Client: The target is a bacterial multi-ubiquitin domain-containing protein.

Target sequence: MSTQNENAAGGGARGKPPSSKLVEIEVNGNPVEMAKEEASGLEVKQAAIAQGVNIQANFVLQQELPNGSSKIIGDDDPVHLHKHLRFTAIAPDDNS

Starting minibinder: SRERLKRLIRRVLEEEDPRRRARYARELLEELLIFIAEDPGFGDISDAEKARIRAMSDEDIIAAARRAYEENGGVIDPYASAYIIVYVALRAR

A model of the two together, with the target as the first chain:
């Protein structure tokens, strides 16, 4: 039996679409520019990866809420993006 | 609704008469409480937290709305405004 280290070596970085709206969010303390006002949790992680944040697509994404708690954002969950959003993406520690 | 919240934010930012602006700030806060109860991006706000939000002074509501507007590049975004107002009420001093 072996533990597999699954790095999502991404296919080439997806270029940013031309956009009249850029939204800057934060992932793991790093600024990430988003070309749209709504994105899925997966799209947030993909944009962060493309912009050099040291995470992988299988990391668990959490959004900081304004009351100080956090909410897990699933890959298919839509998120309304605005400048003040902070996310944390953490490697899954579960080998299941 | 988000559209009603956006209209109230605009009124607070544009109104020059202090008494009317204060009245609009109160209306804004009540609409904000409806908006965050309906939006999952704000989580479950407790009754105690709602009381803290309602206790904001008119001046603090106006300042938070202006801050959100300025930080968003002169765009009224009801999600950003609601976020900043709740953050100010619950975390900032």
């Amino acid at each position: 039996m072996s533990t597999q280290n699954e790095n999502a070596a991404g296919g080439g970085a997806r270029g940013k679409p031309p956009s009249s709206k850029l939204v800057e969010i934060e992932v793991n303390g790093n600024p990430v520019e988003m070309a749209k006002e709504e994105a899925s949790g997966l799209e947030v992680k993909q944009a962060a990866i493309a912009q050099g944040v040291n995470i992988q697509a299988n990391f668990v994404l959490q959004q900081e809420l304004p009351n100080g708690s956090s909410k897990i954002i699933g890959d298919d969950d839509p998120v309304h993006l605005h400048k003040h959003l902070r996310f944390t993406a953490i490697a899954p520690d579960d080998n299941s | 609704s988000r559209e009603r919240l956006k209209r109230l934010i605009r009124r607070v930012l544009e109104e020059e008469d202090p008494r009317r602006r204060a009245r609009y700030a109160r209306e804004l806060l009540e609409e904000l409480l409806i908006f965050i109860a309906e939006d999952p991006g704000f989580g479950d706000i407790s009754d105690a937290e709602k009381a803290r939000i309602r206790a904001m002074s008119d001046e603090d509501i106006i300042a938070a709305a202006r801050r959100a507007y300025e930080e968003n590049g002169g765009v009224i975004d009801p999600y950003a405004s609601a976020y900043i107002i709740v953050y100010v009420a619950l975390r900032a001093r």

Consultant: Every structure and outcome here is predicted, and none is measured.

Client: What does leucine in place of the binder's Ala80 do?

Consultant: It scores about level with the starting design, which remains the incumbent. In helix 5, alanine rests against target His82. Leucine also reaches target Lys83, but binder Glu71 and Tyr83 lose some packing, which may cancel the gain.

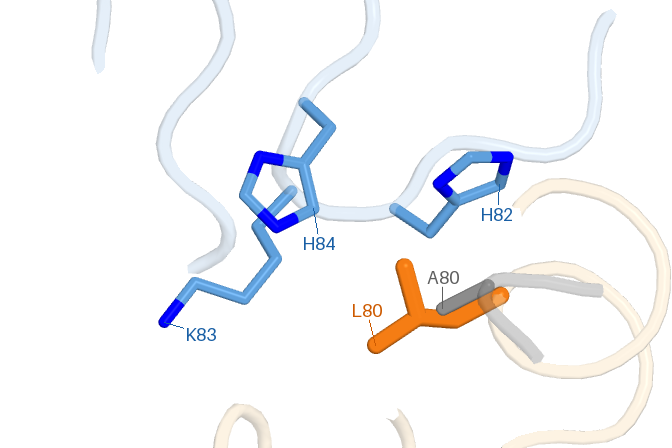
Leucine (orange) in place of Ala80 (gray), with target His82, Lys83 and His84 in blue. These views use one predicted model apiece and draw its polar contacts as dashes; the text goes by what most predictions agree on, which may be fewer bonds.

Client: And glutamine in place of Phe42?

Consultant: Predicted binding is essentially unchanged, so the incumbent stays. This loop phenylalanine lies against target Pro66, while glutamine only grazes that residue and Leu65. The ring's contact seems to contribute little.

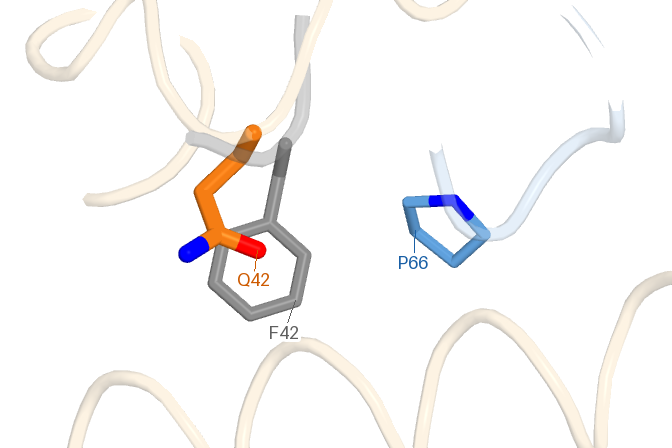
Glutamine in place of Phe42, with target Pro66.

Client: What about asparagine in place of Tyr83?

Consultant: It is predicted to bind more weakly. From helix 5, tyrosine nestles among target Leu65, Pro66, His82, His84 and Leu85. A short polar side chain probably cannot cover that patch, though the variant cannot be placed reliably.

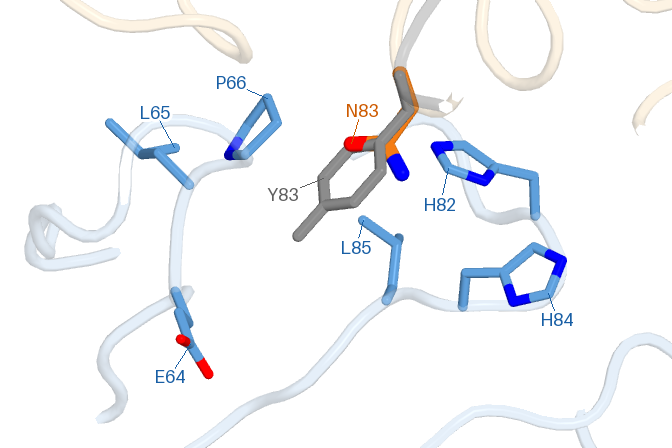
Asparagine in place of Tyr83, with target Leu65, Pro66, His82, His84 and Leu85.

Client: How does methionine in place of Ala80 fare?

Consultant: It scores above the incumbent and replaces it. Methionine keeps target His82 and adds Lys83, while the backbone of binder Gly41 gains a hydrogen bond to target Gln63. Leucine reaches Lys83 too, so the difference may be that flexible, unbranched methionine fits without disturbing binder Tyr83.

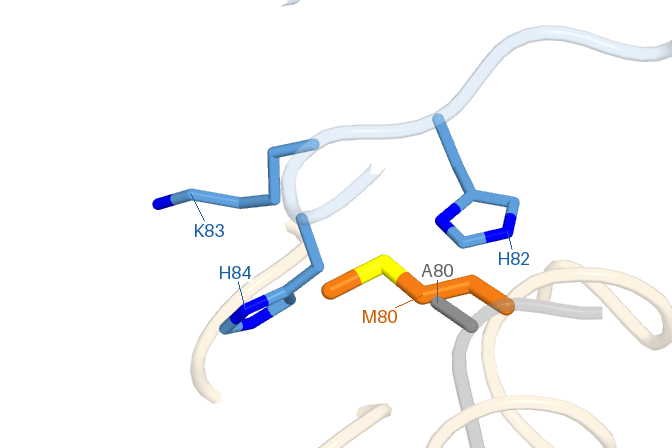
Methionine in place of Ala80, with target His82, Lys83 and His84.

Client: With Met80 carried forward, what about proline in place of Leu90?

Consultant: That is computed to be highly unfavorable. Leucine leans on target Asn67, and the variant's position is uncertain. Proline lacks the backbone hydrogen that helices rely on, so it may distort helix 5.

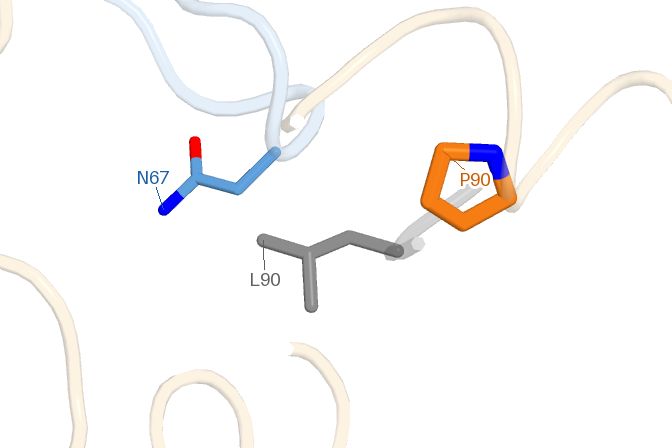
Proline in place of Leu90, overlaid on the earlier design's pose, with target Asn67.

Client: And glutamate in place of Tyr83?

Consultant: It scores far below the incumbent. Here tyrosine both fills its patch and hydrogen-bonds to the backbone of target Glu64. No dependable arrangement emerges for glutamate, but a charge is probably a poor substitute for a ring among leucines and proline.

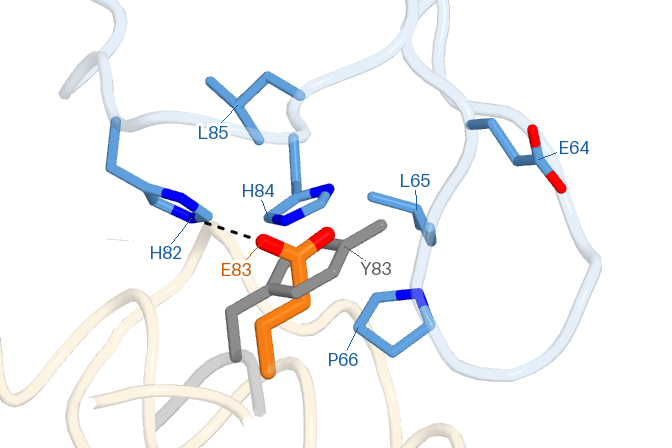
Glutamate in place of Tyr83, with target Glu64, Leu65, Pro66, His82, His84 and Leu85.

Client: What happens with histidine in place of Asp77?

Consultant: The variant is predicted to bind more weakly. This loop aspartate only brushes target Leu81 and His82, whereas histidine hydrogen-bonds to the backbone of the former and presses against the latter. Those added contacts do not explain the decline.

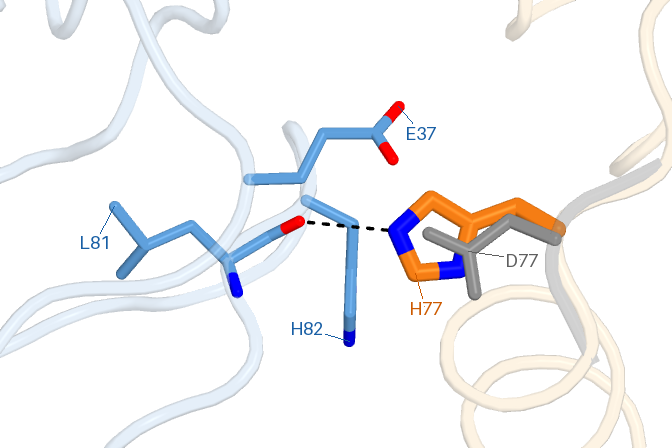
Histidine in place of Asp77, the old binder overlaid on the new pose, with target Glu37, Leu81 and His82.

Client: And glutamate in place of Tyr87?

Consultant: It is predicted to bind much more tightly, and joins Met80 in the incumbent. Tyrosine, in helix 5, hardly reaches target Pro66. Glutamate sits against it, hydrogen-bonds to target His84 and forms a salt bridge with target Arg86. Binder Tyr83 also gains a hydrogen bond to the backbone of target Leu65. These gains apparently outweigh the loss of binder Glu71's bond to target His84 and binder Arg91's contact with target Gly68.

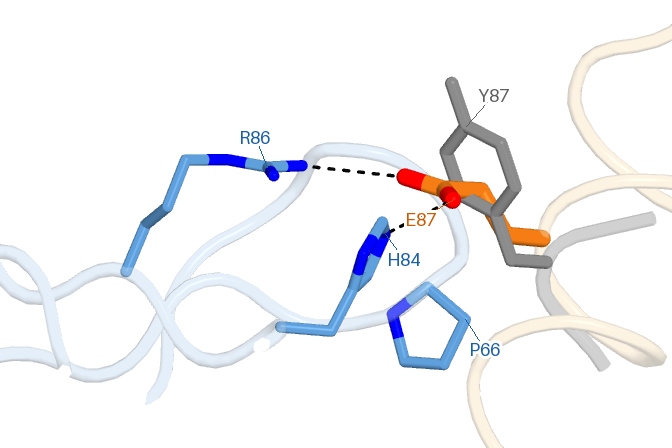
Glutamate in place of Tyr87, with target Pro66, His84 and Arg86.

Client: What about leucine in place of Phe42, alanine in place of Glu87 and serine in place of Arg91 together?

Consultant: The combination scores far below the incumbent. Leucine and alanine both still touch target Pro66, but alanine cannot bond to target His84 or Arg86. In helix 5, serine gives up arginine's salt bridge with target Glu64 and its hydrogen bonds to the backbone of target Leu65 and Pro66. The lost polar links are likely causes, though this trial cannot separate them.

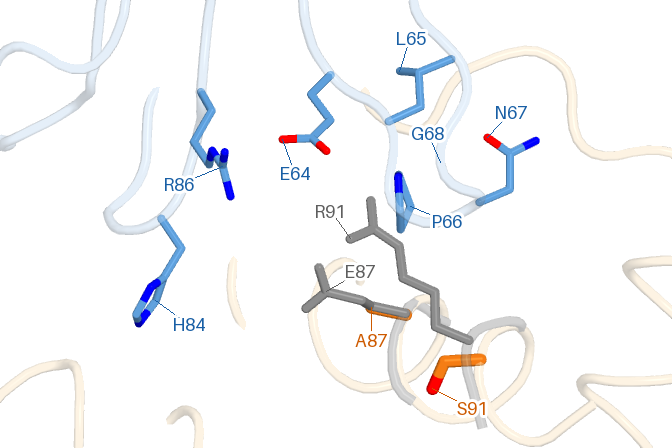
Alanine in place of Glu87 and serine in place of Arg91, with target Glu64 through Gly68, His84 and Arg86.

Client: How about lysine in place of Gly41?

Consultant: The substitution is computed to be unfavorable. The backbone hydrogen bond to target Gln63 disappears, and lysine merely skims that residue, Leu65 and His80. Glycine may allow a loop shape that lysine resists.

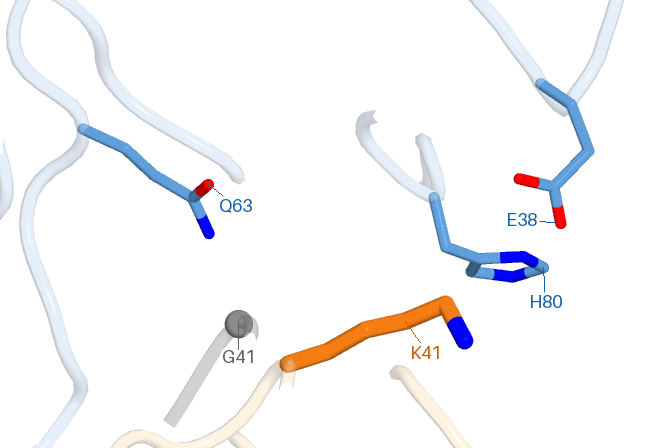
Lysine in place of Gly41, with target Glu38, Gln63 and His80.

Client: And proline in place of Arg91?

Consultant: Much weaker binding is predicted. Proline makes no lasting contact, forfeiting the salt bridge with target Glu64 and the hydrogen bonds to the neighboring target backbone. It may also disrupt the end of helix 5.

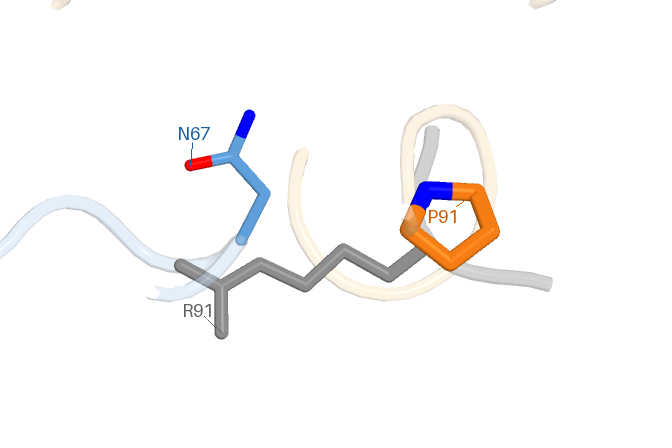
Proline in place of Arg91, the old binder overlaid on the new pose, with target Asn67.

Client: What does glycine in place of Glu87 do?

Consultant: It scores below the incumbent. Glycine scarcely meets target Pro66 and loses the bonds to target His84 and Arg86. This single substitution supports the value of glutamate here, although glycine may also loosen the helix.

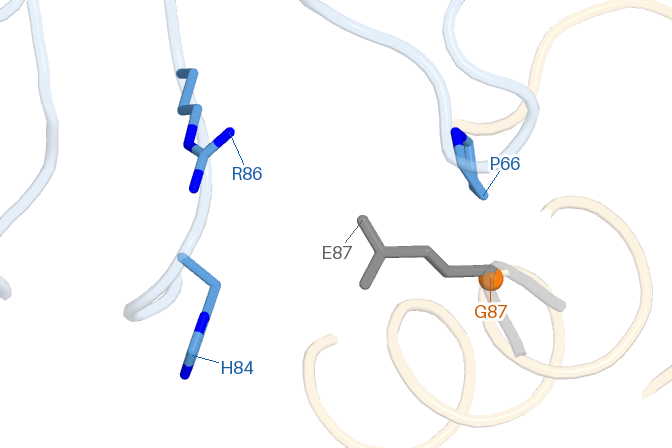
Glycine in place of Glu87, with target Pro66, His84 and Arg86.

Client: What about alanine in place of Asp77, serine in place of Met80 and glutamate in place of Arg91?

Consultant: Together they are computed to be highly unfavorable. Alanine sheds only faint contacts, while serine keeps target His82 but loses Lys83 and His84. Glutamate holds none of arginine's partners and may be repelled by target Glu64. Each substitution's share is unknown.

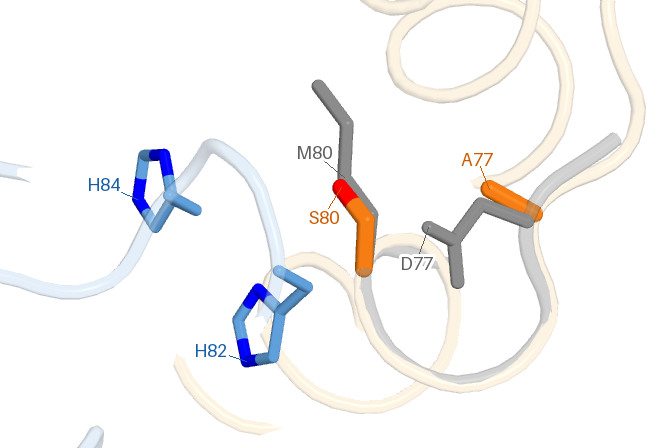
Serine in place of Met80 and alanine in place of Asp77, the old binder overlaid on the new pose, with target His82 and His84.

Client: And alanine in place of Asn72, asparagine in place of Tyr83 and tyrosine in place of Glu87?

Consultant: This variant is predicted to bind much more weakly. Asn72, in helix 4, only grazes target Lys83, and the new contacts are too uncertain to describe. Losing both Tyr83's packing and Glu87's salt bridge is a plausible cause, given the earlier trials.

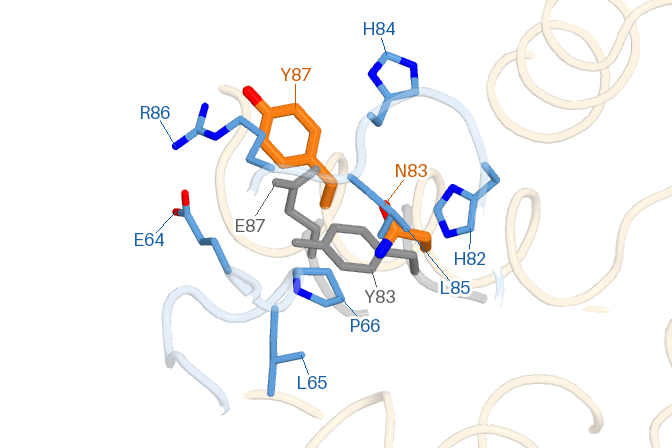
Asparagine in place of Tyr83 and tyrosine in place of Glu87, with target Leu65, Pro66, His82, His84 and Arg86.

Client: How does glutamate in place of Tyr83 fare now that Glu87 is present?

Consultant: It scores far below the incumbent. Glutamate touches target Pro66 and His82 and hydrogen-bonds to the latter, but loses target Glu64, Leu65, His84 and Leu85. The new bond seems unable to replace the ring's broad coverage.

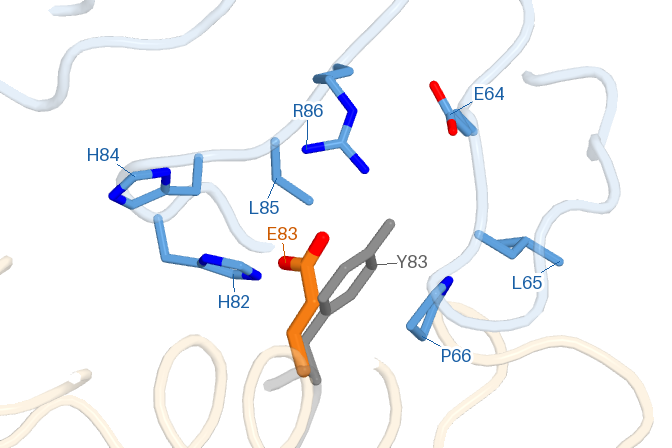
Glutamate in place of Tyr83, with target Glu64, Leu65, Pro66, His82, His84 and Leu85.

Client: What about glutamate in place of Arg19, tyrosine in place of Phe42 and aspartate in place of Glu71?

Consultant: The set is computed to be favorable, and all three enter the incumbent. Before and after, position 19 in helix 2 has no stable target contact, position 42 lies against target Pro66, and position 71 in helix 4 hydrogen-bonds through its backbone to target Lys83. Binder Tyr83 even loses its bond to the backbone of target Leu65. The contacts do not account for the gain, and no single substitution can take credit.

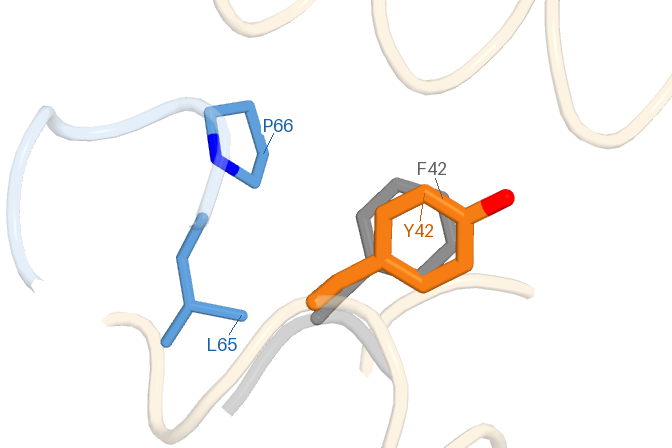
Tyrosine in place of Phe42, the old binder overlaid on the new pose, with target Leu65 and Pro66.

Client: Which design comes out best overall?

Consultant: That incumbent, carrying Glu19, Tyr42, Asp71, Met80 and Glu87. It is predicted to bind much more tightly than the starting design, and its interface is modelled with confidence.

Its sequence: SRERLKRLIRRVLEEEDPERRARYARELLEELLIFIAEDPGYGDISDAEKARIRAMSDEDIIAAARRAYEDNGGVIDPYMSAYIIVEVALRAR

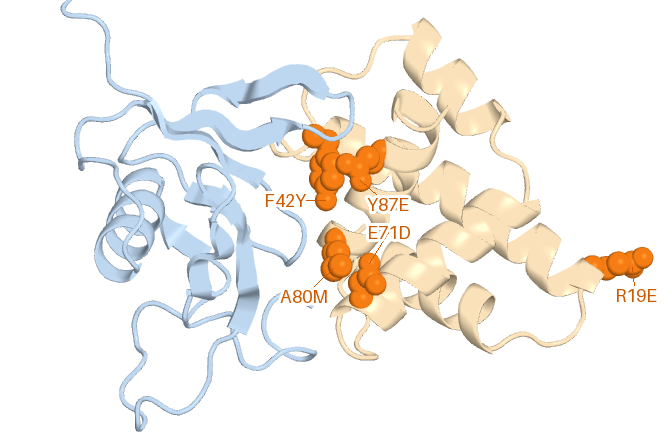
The final complex, with the target pale blue, the binder pale orange and side chains that differ from the start as orange spheres.

Client: So what does this target want from a binder?

Consultant: The predictions favor an interface carried by helix 5, lying against target Glu64 through Gly68 and His80 through Arg86. At its center they favor tyrosine at binder position 83, whose broad ring spans both stretches. Around it they favor flexible methionine at 80 against target His82 and Lys83, glutamate at 87 for target His84 and Arg86, and arginine at 91 for target Glu64. Leucine at 90 and glycine at 41 are worth keeping, though each is compared with just one alternative, while position 42 appears tolerant.

They disfavor small polar or acidic side chains at 83, proline at 90 or 91, and removing the charges at 87 and 91. They also disfavor histidine at 77, even though it adds contacts.